# Shaping a nanobody against a bacterial glutaredoxin

The target is a bacterial glutaredoxin, a small protein that carries out thiol–disulfide exchange. The site spans a helical face and adjoining loops, with exposed hydrophobic side chains among polar and charged ones.

Target sequence: MASVIIYTTNSCPYCKAAKNLLHSKGIPYQEINVEEDQTKRKWLTQVTGQRTVPQIFINDKSIGGFQELSELDQEGKLDGMLV

Starting nanobody: QVQLVESGGGLVQAGGSLRLSCAASGRFSRINFEAWFRQAPGKEREFVAAVLSNGRTYYADSVKGRFTISRDNAKNTVFLQMNSLKPEDTAVYYCAADIKEEGDDDDEYSYYWGQGTQVTVSS

In silico complex, binder last:
């Protein structure tokens, strides 16, 4: 069973887009809100090389944000990553 | 004090078309992301379509082939062309954007939401 974790902040449009995509595909995920967690946000930057949200991990592997998630979906690759 | 203002909503018959506009005003240096969301009564706000600064677009499956998002950089305006409208498209449509001022750090939360425009599609 695949692990999907999305790191978000409040009122983030990219975050809503990513969650809506995951929901529309029936993909369960864990959301971790980092709005008030500067330590976690710095950790995310160090691990991903990106300072933005959302940050999405599938099976503990960073895939990036909404753009990267939507590209995987458009290319038909997302389902294969969830096995 | 950046502001997003939506317009173009209204009442339309099923199968009809509407064009929504979202204009960004205020002082800013660039817009990295613009998107449309919608919220039907009793539902959460859901993604509709987005355009990024590189021109790439994304659509929710429910609107693919019917809706087109586009951008007029000269007017700092994003549009949502809605064709073949269905009653299930009835919602308040919100514009959202990731807007940066000159000198802003890219890791700041600079997202803005408009106040919304009502779209009602009758059968």
């Amino acid at each position: 069973m695949a692990s999907v974790i999305i790191y978000t902040t409040n009122s983030c449009p990219y975050c809503k887009a990513a969650k809506n995509l995951l929901h529309s595909k029936g993909i369960p995920y864990q959301e971790i809100n980092v709005e008030e967690d500067q330590t976690k946000r710095k950790w995310l930057t160090q691990v991903t090389g990106q300072r933005t949200v959302p940050q999405i991990f599938i099976n503990d592997k960073s895939i990036g944000g909404f753009q990267e998630l939507s590209e995987l979906d458009q290319e038909g690759k997302l389902d294969g990553m969830l096995v | 004090q950046v502001q997003l203002v939506e317009s173009g909503g209204g009442l339309v018959q099923a199968g009809g078309s509407l064009r929504l506009s979202c204009a960004a005003s205020g002082r800013f240096s660039r817009i990295n992301f613009e998107a449309w969301f919608r919220q039907a009564p009793g539902k959460e706000r859901e993604f509709v379509a987005a355009v990024l600064s590189n021109g790439r677009t994304y659509y929710a499956d429910s609107v693919k082939g019917r809706f087109t998002i586009s951008r007029d950089n000269a007017k700092n305006t994003v549009f949502l062309q809605m064709n073949s409208l269905k009653p299930e498209d009835t919602a308040v449509y919100y514009c959202a954007a990731d807007i940066k001022e000159e000198g802003d750090d890219d890791d700041e939360y600079s997202y803005y939401w408009g106040q919304g425009t009502q779209v009602t599609v009758s059968s």

Numbering runs sequentially along each chain rather than following an antibody scheme. All structures and binding outcomes here are computed, and none has been checked by experiment.

Each variant is compared with the incumbent, the best design so far. Substituted residues always belong to the binder, and the residues they contact belong to the target.

## The loops around the target's Tyr14 and Gln67

What follows from Asp98 to Glu together with Tyr111 to Phe? Both sit in CDR3. Asp98 rests against Tyr14, while Tyr111 covers Cys12, Pro13 and Tyr14 and hydrogen-bonds to the backbone of Val53.

Prediction: The modelled interaction gets much weaker, and no reliable pose emerges. Phe lacks the hydroxyl that likely makes that bond, and Glu lengthens the acidic side chain, so either could be responsible.

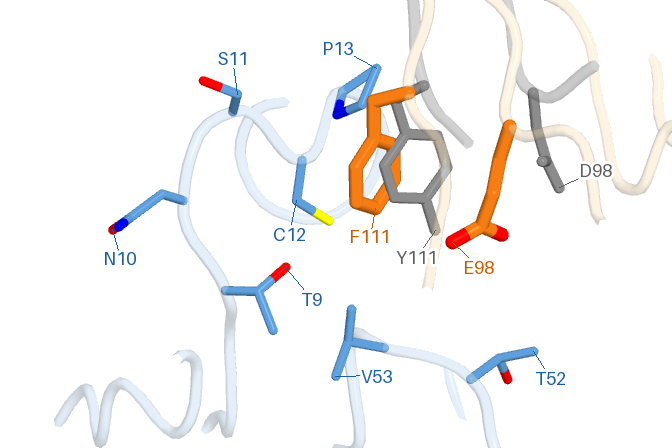
Tyr111 to Phe and Asp98 to Glu near the target's Cys12, Pro13 and Val53, with old side chains gray, new ones orange and target residues blue. Only one of the repeated predictions is pictured each time, with dashes for its possible hydrogen bonds; some don't hold up in repeat predictions, and the text doesn't count them.

How about Tyr58 to Asp with Tyr111 to Val? Tyr58, in CDR2, lies against Phe66, Ser70 and Gln74, and Tyr111 covers the patch around Pro13.

Prediction: The variant comes out far behind, with no dependable placement. Losing both rings probably leaves hydrophobic target surface poorly covered.

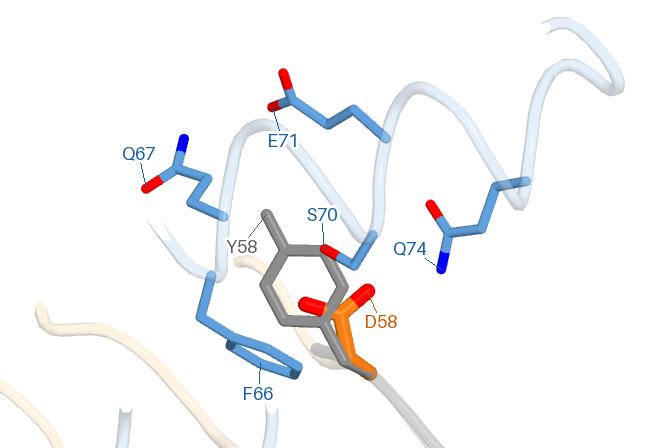
Tyr58 to Asp, overlaid on the incumbent's pose, near the target's Phe66, Ser70 and Gln74.

What happens with Phe33 to Ile and Asn54 to Gln? Phe33, in CDR1, leans on Tyr14, and Asn54, in CDR2, only grazes Gln67.

Prediction: The modelled interaction gets stronger, and this variant becomes the incumbent. Ile33 stays against Tyr14 and adds a hydrogen bond to it through its own backbone. Gln54 makes no lasting contact, and the binder's Asp107 stops packing against the target's Arg51. A smaller side chain may let the CDR1 backbone approach Tyr14, though neither substitution is tested alone.

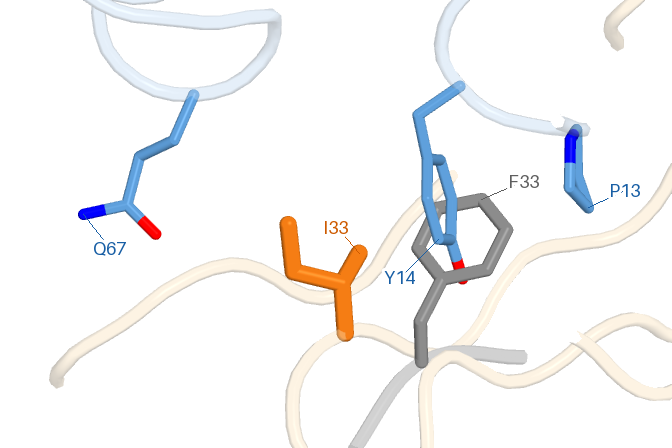
Phe33 to Ile beside the target's Pro13, Tyr14 and Gln67.

## CDR2 and the helical face

With Ile33 and Gln54 carried forward, what do Ile33 to Phe and Tyr58 to Phe do? Ile33 packs against and bonds to Tyr14. Tyr58 now touches Leu21, Phe66, Ser70, Asp73 and Gln74, hydrogen-bonding to Asp73.

Prediction: The pair is predicted to impair binding. Phe33 touches Tyr14 without the backbone bond, and Phe58 reaches only Ser70 and Glu71. The binder's Ser53 also loses its bonds to the target's Gln67, and the binder's Arg56 its salt bridge to the target's Glu75. The Tyr58 hydroxyl may help hold CDR2 in place.

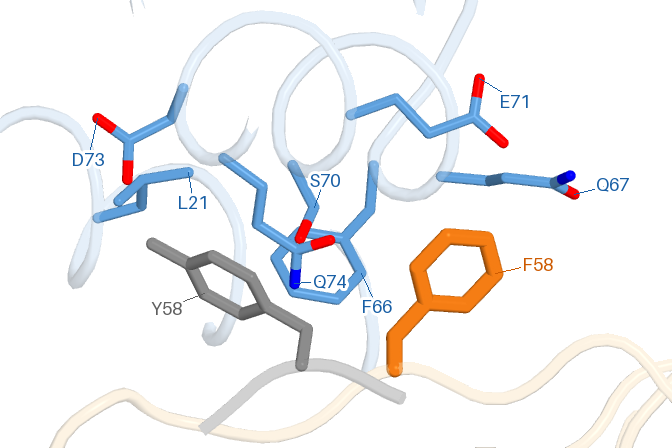
Tyr58 to Phe among the target's Leu21, Phe66, Ser70, Glu71 and Asp73.

Does Tyr58 to Phe behave differently alongside Gln54 to Asn? Tyr58 bonds to Asp73, whereas Gln54 has no regular partner.

Prediction: This variant falls far behind and finds no convincing pose. Since position 54 contributes little direct contact, the missing hydroxyl is the likelier cause.

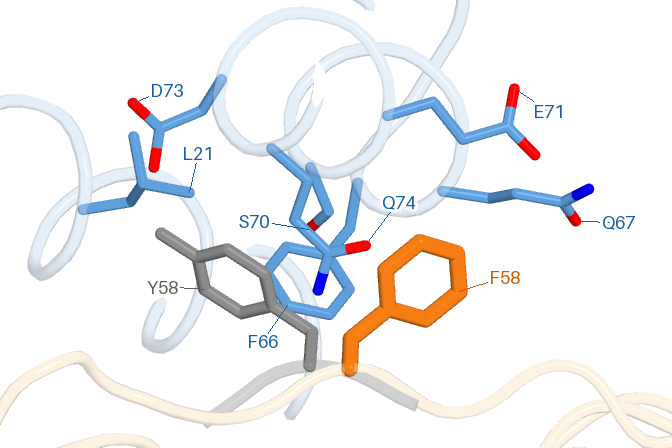
Tyr58 to Phe near the target's Phe66, Asp73 and Gln74.

And Tyr58 to Phe with Ala96 to Val? Tyr58 spans the helical face, while Ala96, at the base of CDR3, touches Pro13 and bonds through its backbone to Tyr14.

Prediction: A large loss of binding is predicted, with the placement uncertain. Val adds bulk near Pro13 as Phe removes a polar anchor, and this variant cannot separate their effects.

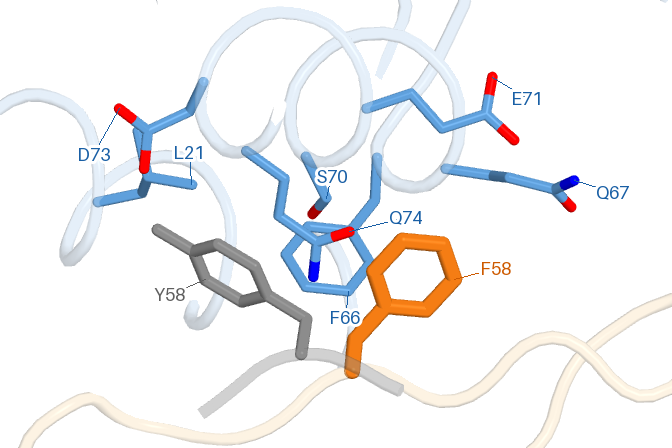
Tyr58 to Phe facing the target's Leu21, Ser70 and Asp73.

What of Glu34 to Tyr with Tyr58 to Gln? Glu34, in CDR1, just brushes Tyr14, and Tyr58 lies over Leu21 and Phe66.

Prediction: The modelled interaction weakens sharply, leaving no trustworthy pose. Gln can hydrogen-bond but probably cannot replace a ring on this hydrophobic surface. The bulk of Tyr34 may also interfere.

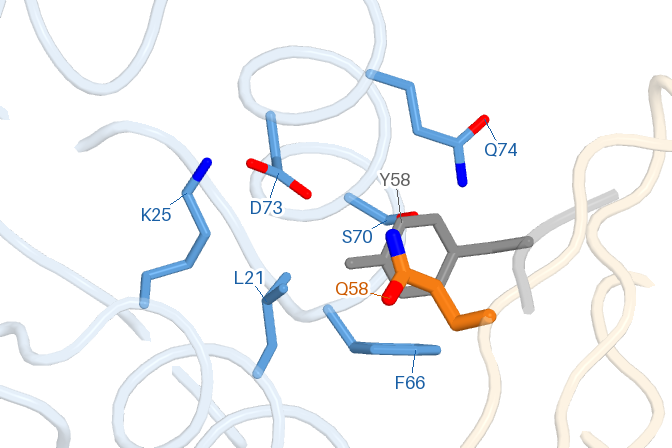
Tyr58 to Gln near the target's Leu21, Phe66 and Asp73.

How does Tyr58 to Phe fare with Asp98 to Ser? The tyrosine bonds to Asp73, and the aspartate sits against Tyr14.

Prediction: Far behind the incumbent, this variant settles into no clear pose. Removing a hydroxyl in CDR2 and a carboxylate in CDR3 may loosen separate parts of the interface.

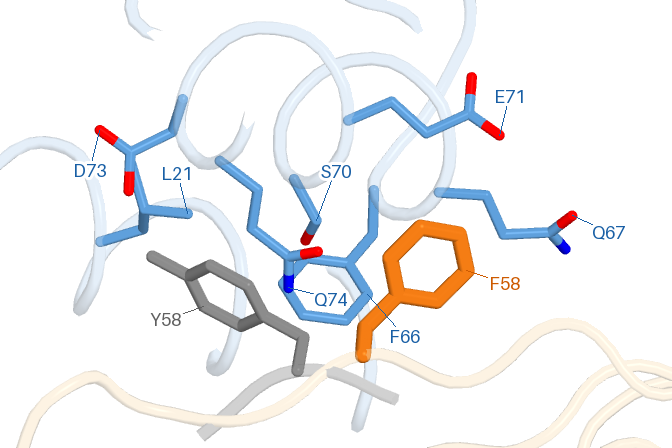
Tyr58 to Phe beside the target's Phe66, Ser70 and Asp73.

What about Tyr58 to Ile and Asp106 to Pro? Tyr58 contacts both Phe66 and Asp73, and Asp106, in CDR3, forms a salt bridge with Arg51.

Prediction: The pair is predicted to impair binding severely, and the pose is unresolved. Ile is hydrophobic but lacks tyrosine's reach and polar tip. Pro removes the charge and restricts the loop, which may add to the cost.

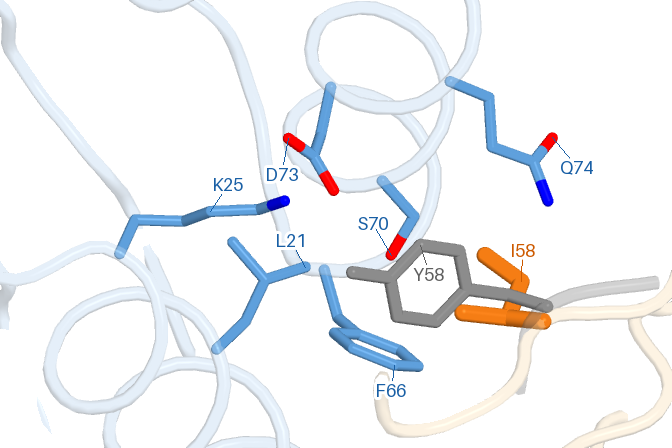
Tyr58 to Ile near the target's Leu21, Phe66 and Asp73.

## The Pro13 patch and the Arg51 loop

What results from combining Ile33 to Phe with Ala96 to Val? Ile33 packs against Tyr14, Ala96 packs against Pro13, and each bonds to Tyr14 through its backbone.

Prediction: The modelled interaction gets much stronger, making this the new incumbent. The binder shifts, both backbone bonds disappear, and Phe33 now contacts Pro13, Tyr14, Ala17 and Phe66, while Val96 stays on Pro13. In CDR2, Arg56 gains contact with the target's Gln74, Tyr58 bonds to the target's Ser70, and the backbone of Tyr59 bonds to the target's Asn20. The binder's framework residues Phe37 and Phe47 give up some contacts.

Val96 may favor a pose in which Phe33 bridges the hydrophobic patches, although the gain belongs to the pair. Each substitution earlier came out behind alongside Tyr58 to Phe, so a losing pair need not condemn both members.

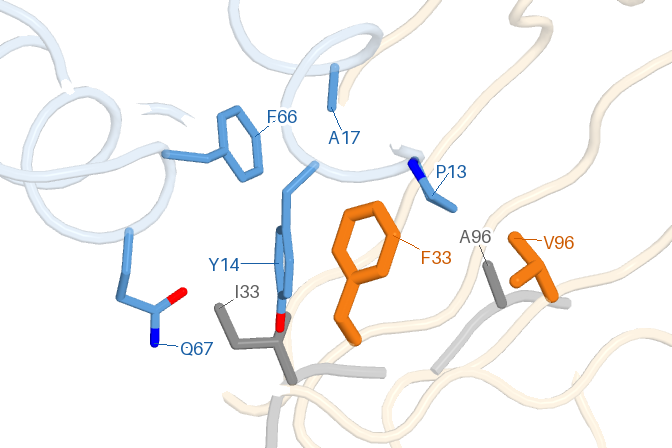
Ile33 to Phe and Ala96 to Val around the target's Pro13, Tyr14, Ala17 and Phe66.

With Phe33, Gln54 and Val96 in place, what do Glu108 to Ser and Tyr111 to Arg bring? In CDR3, Glu108 forms a salt bridge with Arg51. Tyr111 covers Pro13 and Tyr14 and bonds to the latter's backbone.

Prediction: The variant trails by a wide margin and has no credible pose. Ser cannot form the salt bridge, and a flexible, charged Arg probably suits the Pro13 patch poorly.

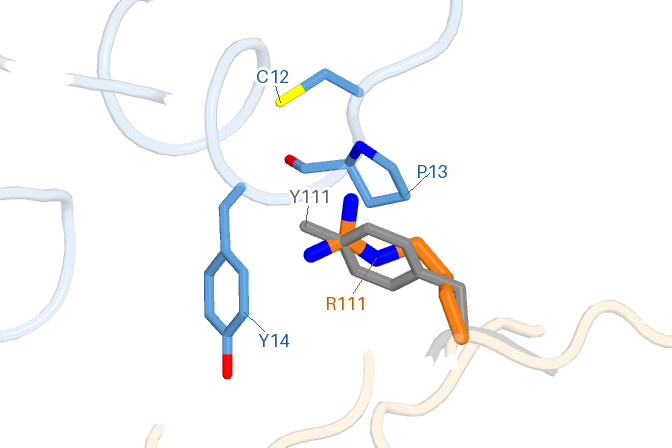
Tyr111 to Arg, overlaid on the incumbent's pose, near the target's Cys12, Pro13 and Tyr14.

How do Glu108 to Leu and Tyr111 to Leu compare? They replace the same partner of Arg51 and the same ring over Pro13 and Tyr14.

Prediction: Modelled binding is much weaker. Leu108 touches Arg51 without pairing with its charge, and Leu111 retains only Pro13. The binder's Tyr109 gains a bond to the backbone of the target's Val53, but that and hydrophobic contact seemingly cannot replace what is lost.

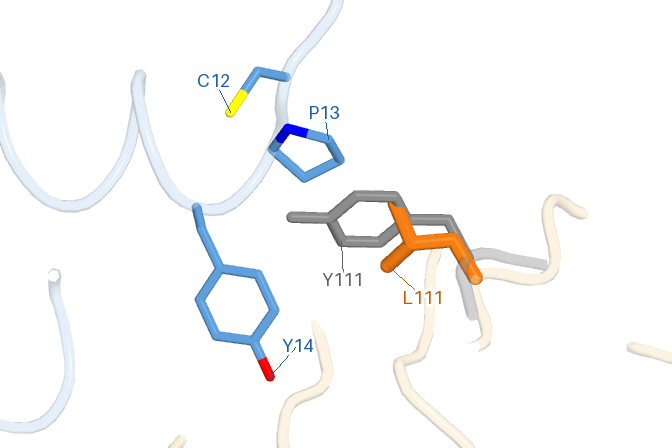
Tyr111 to Leu beside the target's Cys12, Pro13 and Tyr14.

## Across the Phe66 patch and the rim

What happens with Leu52 to Tyr and Val96 to Ile? Leu52, in CDR2, rests on Phe66, and Val96 on Pro13.

Prediction: The variant comes out far behind. In a shifted pose, Tyr52 leaves Phe66 to touch Gln67 and bond to Ser70, while Ile96 keeps Pro13. Despite new contacts elsewhere, the binder's Phe33 loses the target's Pro13, Ala17 and Phe66. The extra bulk may push that ring out of its seat.

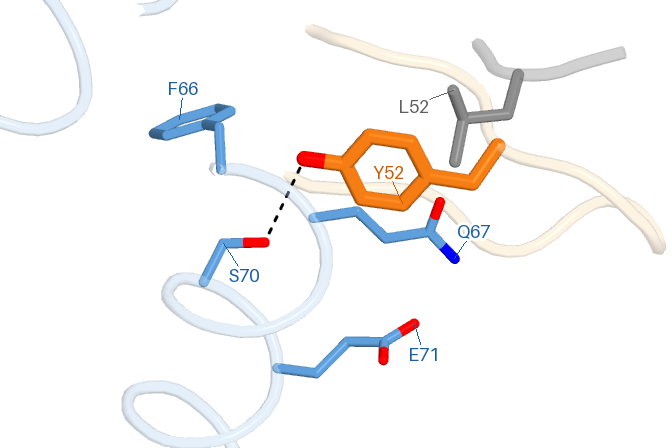
Leu52 to Tyr near the target's Phe66, Gln67 and Ser70, with the earlier binder overlaid on the variant's pose.

What about Tyr58 to Thr with Tyr111 to Val? Tyr58 covers Leu21 and Phe66 and bonds to Ser70, while Tyr111 covers Pro13 and Tyr14.

Prediction: The modelled interaction gets far weaker, with no reliable arrangement. Thr keeps a hydroxyl, but both replacements are probably too short to span these surfaces.

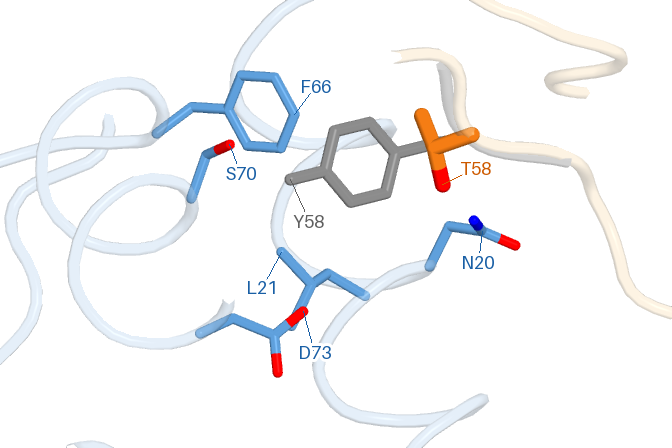
Tyr58 to Thr, overlaid on the incumbent's pose, near the target's Leu21, Phe66 and Ser70.

How do Phe33 to Trp and Tyr109 to His fare? Phe33 nestles among Pro13, Tyr14, Ala17 and Phe66. Tyr109, in CDR3, lies against Tyr14 and Thr52.

Prediction: Binding is predicted to suffer greatly, and no firm pose appears. Trp may be too large for the space, and His offers a smaller, more polar ring.

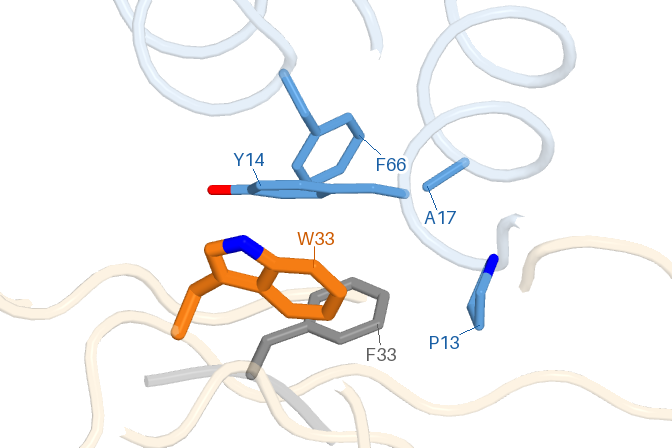
Phe33 to Trp among the target's Pro13, Tyr14, Ala17 and Phe66.

What follows from Phe33 to Lys with Tyr58 to His? Phe33 links the Pro13 and Phe66 patches, and Tyr58 touches Leu21, Phe66 and Ser70.

Prediction: This variant lands far behind. His58 preserves those contacts and the Ser70 bond, and adds a bond to Gln74. The pose shifts, however, and Lys33 touches only Tyr14 and Gln67, with a backbone bond to Tyr14. The binder's Tyr59 and Asp61 lose their bonds to the target's Asn20 and His23. Losing the Phe33 ring looks the likelier cause.

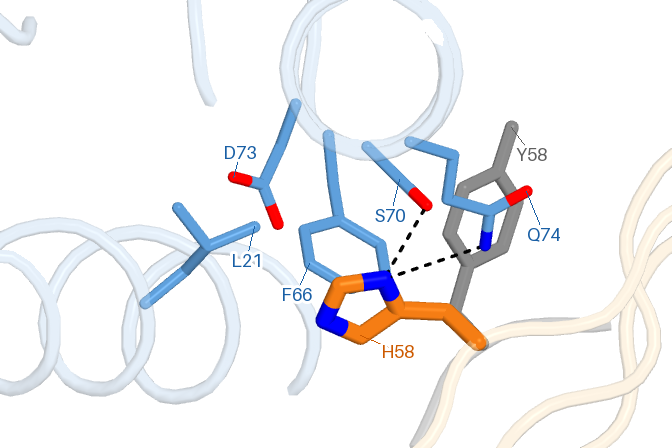
Tyr58 to His near the target's Leu21, Phe66, Ser70 and Gln74, with the earlier binder overlaid on the variant's pose.

What do Gln54 to His and Asp107 to Trp do at the rim? Gln54 skims Gln67, and Asp107, in CDR3, skims Arg51 and Thr52.

Prediction: The modelled interaction gets much weaker. His54 remains peripheral, while Trp107 packs against Arg41, Leu44, Arg51, Thr52 and Val53 and bonds to Thr45. The binder shifts, and its Phe33 loses the target's Pro13 and Ala17. The new rim contacts may come at the expense of central packing.

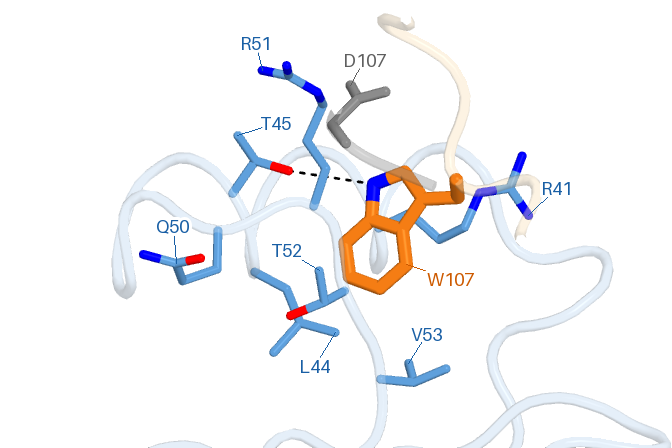
Asp107 to Trp near the target's Arg41, Leu44, Thr45 and Arg51, with the earlier binder overlaid on the variant's pose.

And Phe33 to Leu with Asp105 to Tyr? Phe33 contacts Pro13, Tyr14, Ala17 and Phe66, whereas Asp105, in CDR3, has no consistent partner.

Prediction: The pair is predicted to impair binding greatly. Tyr105 reaches Arg51, but Leu33, like Lys33, touches only Tyr14 and Gln67 and makes the backbone bond to Tyr14. As the pose shifts, the binder's Tyr58 loses its bond to the target's Ser70. Leu apparently cannot hold the arrangement that Phe supports.

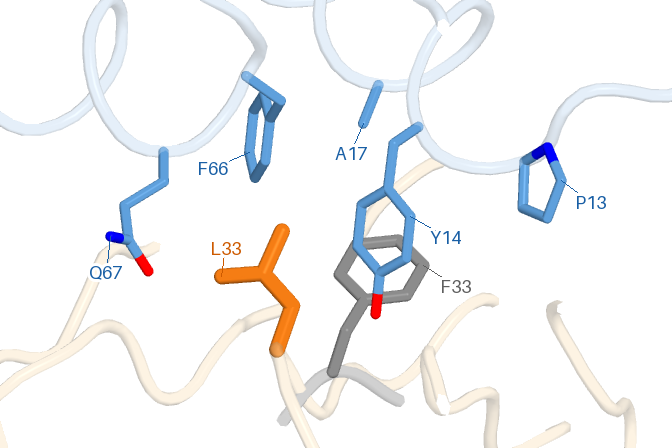
Phe33 to Leu among the target's Pro13, Tyr14, Phe66 and Gln67.

## What this target wants

The best design differs from the start by Asn54 to Gln and Ala96 to Val, with Phe33 restored. It comes out far ahead of the start in the prediction, and its modelled interface is moderately confident.

Final nanobody: QVQLVESGGGLVQAGGSLRLSCAASGRFSRINFEAWFRQAPGKEREFVAAVLSQGRTYYADSVKGRFTISRDNAKNTVFLQMNSLKPEDTAVYYCVADIKEEGDDDDEYSYYWGQGTQVTVSS

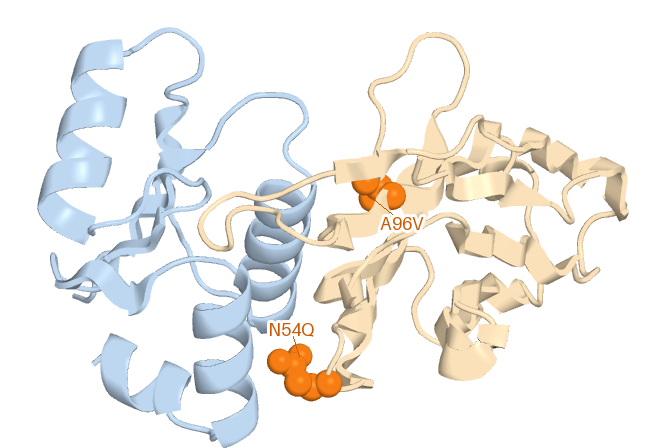
The whole final complex, with the target pale blue, the binder pale orange and side chains that differ from the start as orange spheres.

The predictions favor close hydrophobic packing over the target's Pro13, Tyr14, Ala17 and Phe66. The binder supplies it best with Phe33 paired with a compact Val96, supported by Leu52 and the framework aromatics Phe37, Phe47 and Trp113.

They also favor rings with polar tips on either side: the binder's Tyr58 over the target's Leu21, Phe66 and Ser70, and its Tyr111 over the target's Pro13 and Tyr14. Every variant replacing either comes out behind, though always with a second substitution, and His58 does preserve the local contacts. Around this core, the favored design pairs its Glu108 with the target's Arg51, bonds its Asp98 to the target's Tyr14, and bonds its Arg56 to the target's Ser70 and Gln74.

The predictions argue against stripping the hydroxyls from binder positions 58 and 111, shortening those side chains, enlarging positions 52 and 96 together, or trading CDR3 acids for bulky rim contacts. New contacts appear to be worth little when they draw the binder's Phe33 out of its central seat.